Scientist: The target is the HSP18 transcriptional regulator from Saccharothrix: MAIGDYETVRAAATGDDLSAGQVLSALVLLRRLRDELAGWEPQLIAAARELGTSWAELAPALGVASRQAAERRYLRLRPSELGATAEGTAEGRVRAERDRRAADRAVSQWARDNAASLRSLAGQVGRVDVVVREALAEDDAVALLGPLTAALSRVRATDSGLAAEIQSVNEQAEEVRRDTQTLRDSQTLRDNQ
The starting minibinder is: MNVDEAREIFREVAIRLIRRLAGDEPEALDEALDYFYKEMDEVARDYAEPGEQAAGDPDEMAELIEDLIDTMTQVLEVAFEKIARYQ
All structures and binding effects here are computed, and none has been tested experimentally.

If we mutate E to Q at position 60, in the binder's third helix, do we lose affinity?

Colleague: No, we are predicted to gain it, so this becomes the reference. E60 formed a salt bridge with target R112. Q60 rests against that arginine and hydrogen-bonds to target Q109. As the binder repositions, its E63 takes over the salt bridge despite nearing target D140, so the gain may come from adding a bond while preserving the charge pair.

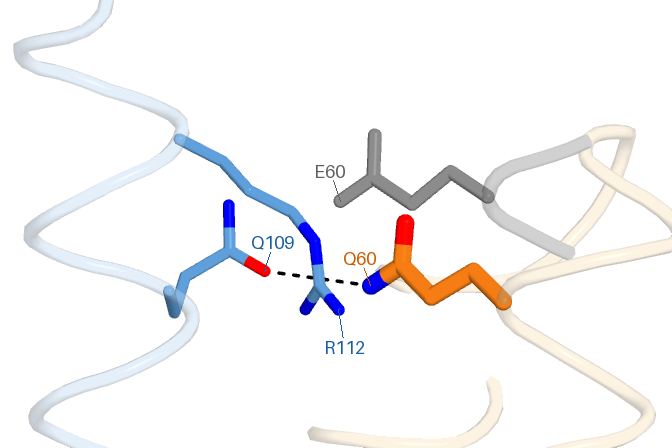
E to Q at position 60 near target Q109 and R112, with the old side chain gray, the new one orange and target residues blue. Each close-up shows one of several predicted models, with close polar atoms joined by dashes; the text follows the consensus of the predictions, so the two can differ.

Scientist: Should D to E at position 70, in the same helix, bind worse than the reference?

Colleague: No, predicted binding is about the same, and the reference stands. D70 paired with target R31 and R101. The longer glutamate keeps the R31 bridge but merely lies against R101.

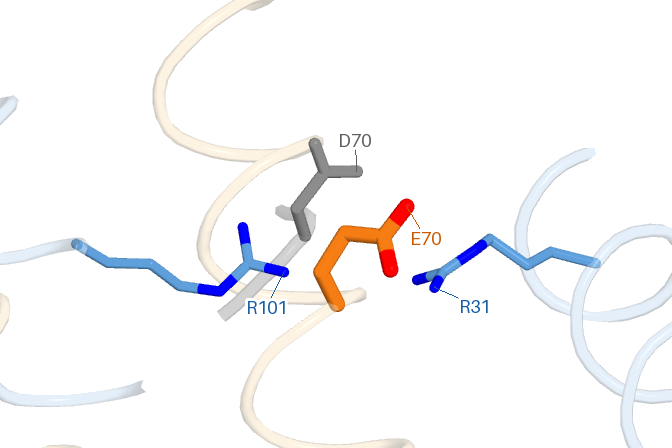
D to E at position 70, with target R31 and R101.

Scientist: What happens to binding with R to P at position 20, Q to M at 60 and D to Q at 67?

Colleague: It likely stays put, so none is kept. In helix one, P20 gives up a hydrogen bond to target T8. M60 touches target R112 but cannot make the Q109 bond. Q67 replaces salt bridges to target R101 and R105 with hydrogen bonds, which may partly compensate.

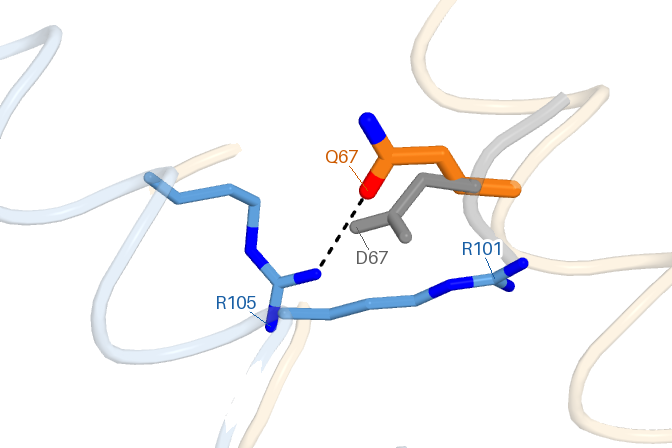
D to Q at position 67, with target R101 and R105.

Scientist: If we mutate E to D at position 39, in helix two, do we lose affinity?

Colleague: No, modeled affinity holds, and the reference is unchanged. The shorter acid still forms a salt bridge with target R98.

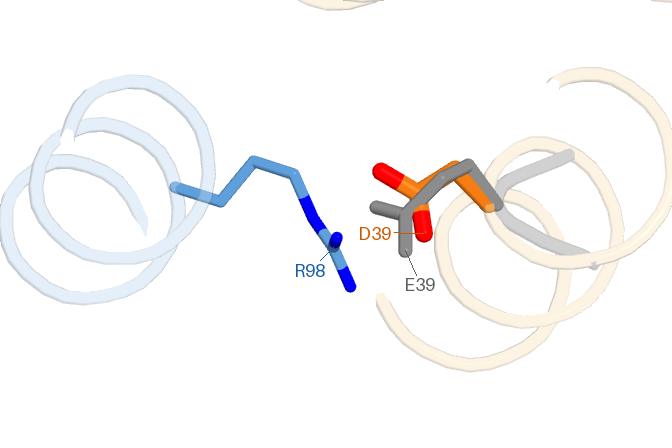
E to D at position 39, with target R98.

Scientist: Should E to K at position 81, late in helix three, bind worse than the reference?

Colleague: Yes, it is predicted to, so we keep E81. Either side chain only grazes target A90, but the binder moves, and its Q60 and E63 lose hold of target R112. Adding positive charge against an arginine-rich surface may be unfavorable, though the local contacts don't explain the drop.

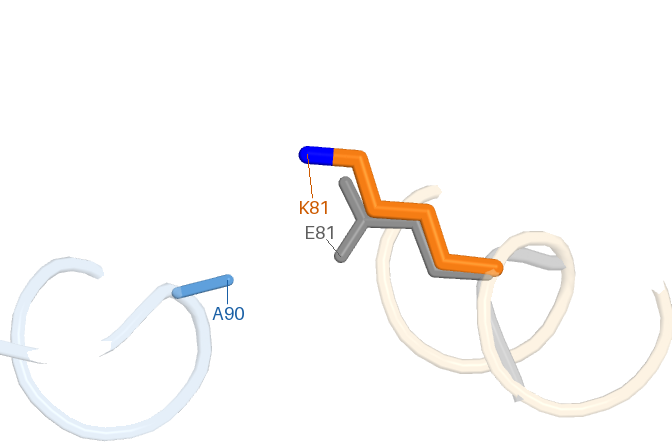
E to K at position 81, with target A90.

Scientist: What happens to binding with E to L at position 42, in helix two?

Colleague: It likely goes up, making this the new reference. E42 bridged to target R98 but also sat near the negative target D191. Leucine lies against R98, whose long side chain offers nonpolar surface. Removing the repulsion while keeping contact plausibly outweighs the lost bridge.

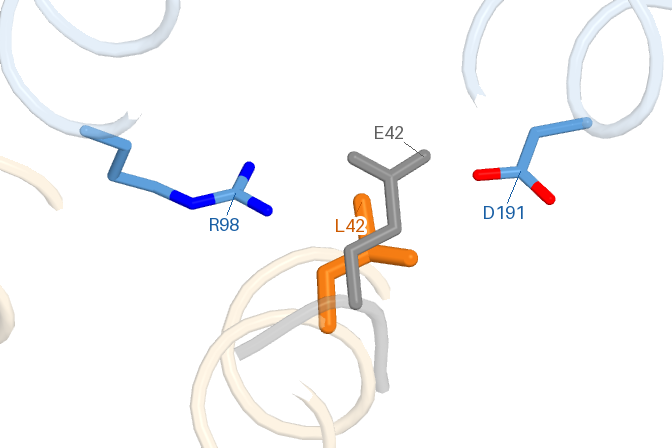
E to L at position 42, with target R98 and D191.

Scientist: If we mutate Y to W at position 47, T to Q at 71 and L to H at 76, do we lose affinity?

Colleague: Yes, predicted affinity falls, and all three are dropped. In helix two, W47 touches target R101 and R105 but loses tyrosine's hydrogen bond to R105, and binder D67 loses its bridge there too. Q71 adds hydrogen bonds to target R101 and the V94 backbone, while position 76 has no lasting target contact. The weakened grip on R105 is a suspect, but no mutation is isolated.

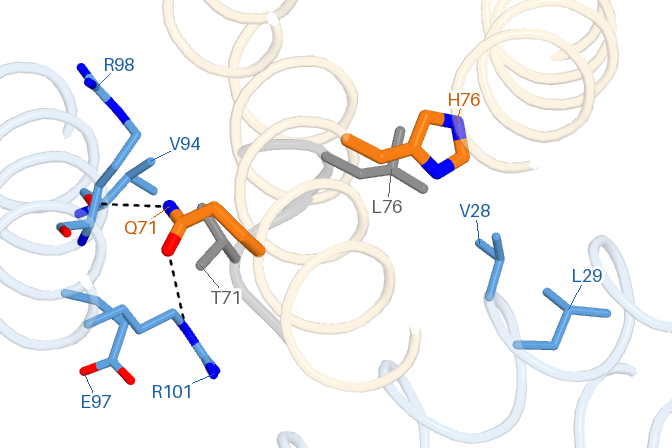
T to Q at position 71 and L to H at 76, with target V28, L29, V94, E97, R98 and R101.

Scientist: Should Y to F at position 35, Q to F at 74 and K to I at 82 bind worse than the reference?

Colleague: No, this should bind better, and it becomes the reference. In helix two, F35 extends its contact from target E91 to A90 and V94. In helix three, F74 covers target E97 as well as V94, and I82 trades a salt bridge with E91 for contact with A90. Binder E39 moves from target R98 to V94, and binder E81 now pairs with target R93. Burying the nonpolar A90 and V94 probably helps, though the credit belongs to the set.

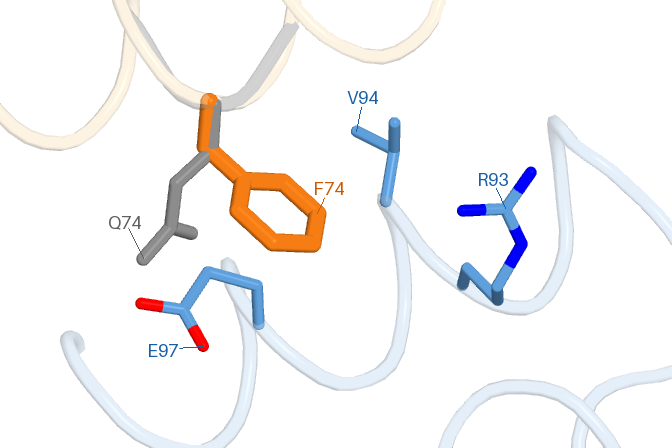
Q to F at position 74, with target R93, V94 and E97.

Scientist: What happens to binding with V to I at position 13, in helix one?

Colleague: It likely stays put, so V13 remains. Neither side chain makes sustained contact with the target.

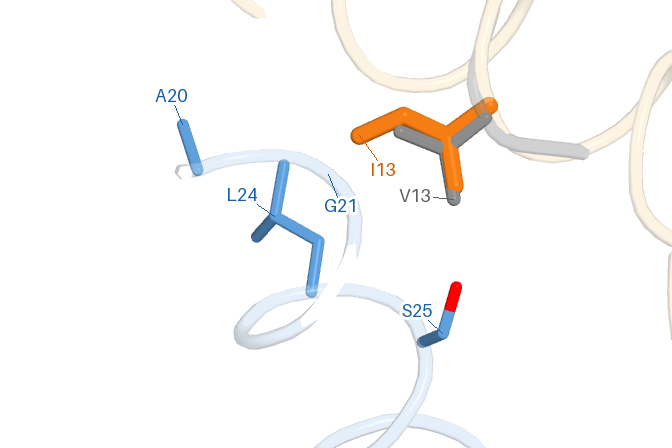
V to I at position 13, with target A20, G21, L24 and S25.

Scientist: If we mutate L to H at position 42, E to M at 66 and D to S at 67, do we lose affinity?

Colleague: Yes, predicted affinity falls sharply, so the reference stays. H42 still meets target R98 but is more polar than leucine, and position 66 remains out of contact. The short, neutral S67 hardly reaches target R101 and R105, losing both salt bridges without the hydrogen bonds glutamine offered. That may matter, but the mutations cannot be separated.

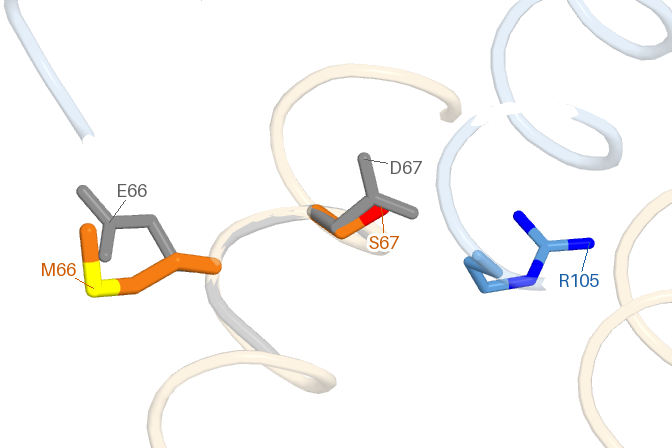
D to S at position 67 and E to M at 66, with target R105.

Scientist: Should E to R at position 39, T to E at 71 and E to L at 81 bind worse than the reference?

Colleague: Yes, far worse in the prediction, and we discard it. In the reference, E39 touches target V94, T71 skims R98 and R101, and E81 pairs with R93. Leucine cannot make that pair, and arginine at 39 might repel target R98. This is conjecture, since the variant has no reliable modeled placement.

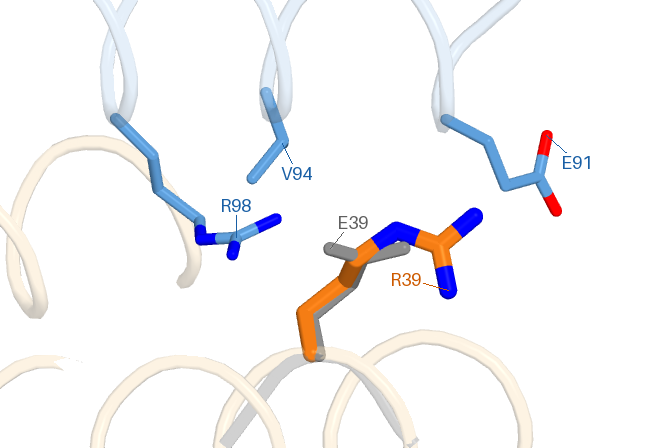
E to R at position 39, overlaid on the earlier design's pose, with target E91, V94 and R98.

Scientist: What happens to binding with Y to D at position 47?

Colleague: It likely goes down, so Y47 stays. Tyrosine both lay against target R105 and hydrogen-bonded to it. Aspartate forms a salt bridge instead, but binder D67 loses its own bridge to R105, and Q60 loses target Q109. As with tryptophan, this suggests the site favors having both the ring and its hydroxyl.

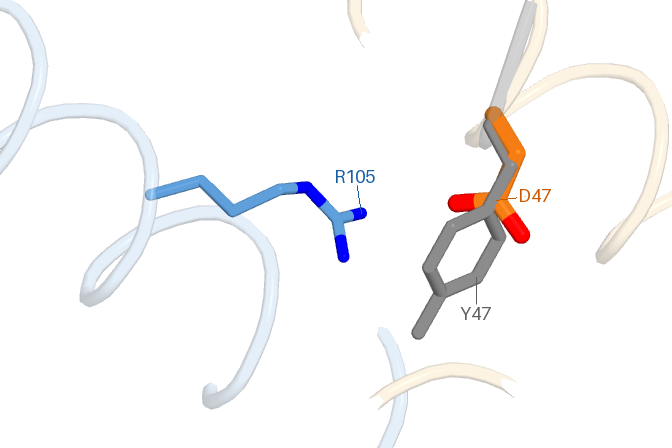
Y to D at position 47, with target R105.

Scientist: If we mutate L to Y at position 17, R to M at 45 and F to H at 74, do we lose affinity?

Colleague: Yes, the predicted loss is large, and none is kept. Position 17 has no persistent target contact either way. In helix two, M45 escapes repulsion from target R98 but forfeits the bridge to D191. H74 still touches target V94 and E97 with a more polar ring, and binder I82 leaves A90. The lost bridge and poorer nonpolar cover could both contribute.

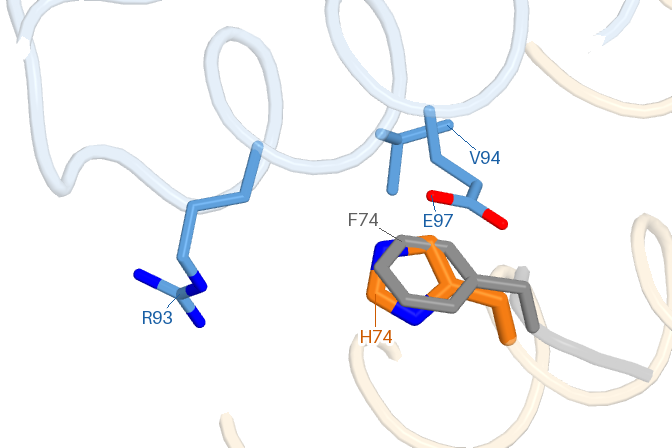
F to H at position 74, with target R93, V94 and E97.

Scientist: Should V to L at position 75, in helix three, bind worse than the reference?

Colleague: No, it should bind about the same, and V75 is retained. Leucine makes less contact with target V94, perhaps offset by binder P50 meeting target R105 and T71 hydrogen-bonding to R101.

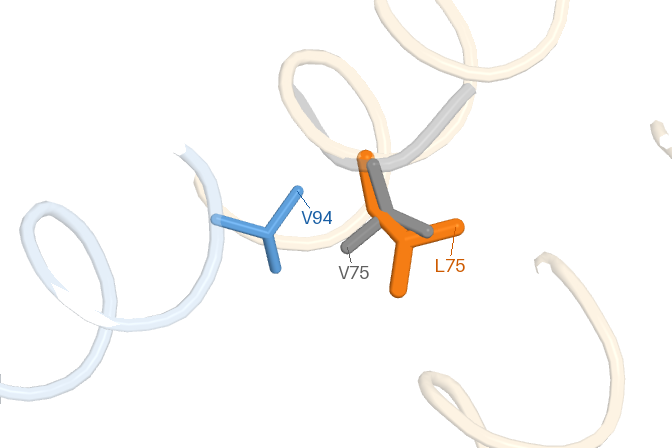
V to L at position 75, with target V94.

Scientist: What happens to binding with V to D at position 13, E to W at 66 and I to V at 69?

Colleague: It likely stays put, leaving the reference as it is. None of these positions steadily engages the target, before or after, which may explain the tolerance.

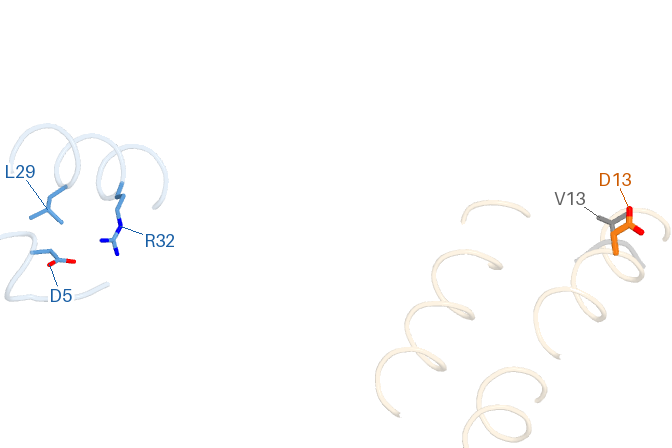
V to D at position 13, with target D5, L29 and R32.

Scientist: Which design comes out best?

Colleague: The one from step eight, predicted to bind far better than the start, with a confidently modeled interface. It carries F35, L42, Q60, F74 and I82: MNVDEAREIFREVAIRLIRRLAGDEPEALDEALDFFYKEMDLVARDYAEPGEQAAGDPDQMAELIEDLIDTMTFVLEVAFEIIARYQ

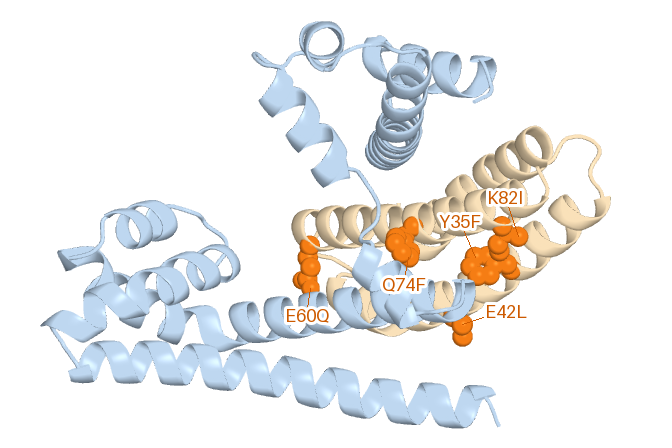
The final complex, with the target pale blue, the binder pale orange and side chains that differ from the start as orange spheres.

Scientist: What does this target want from a binder?

Colleague: The predictions favor nonpolar cover for target A90 and V94, supplied by binder F35, F74, V75, V78 and I82, and leucine at 42 against target R98. Along the target's arginines they favor binder acids: E81 for R93, D46 for R98 and R184, D67 for R101 and R105, and E63 for R112. They also favor binder Y47 against target R105, Q60 bonding to Q109, and R45 pairing with D191.

They argue against an acid at binder position 42, near target D191, against lysine at 81, and against trading Y47 for aspartate. More tentatively, since these came in combinations, avoid histidine at 42 or 74, serine at 67, arginine at 39 and losing R45.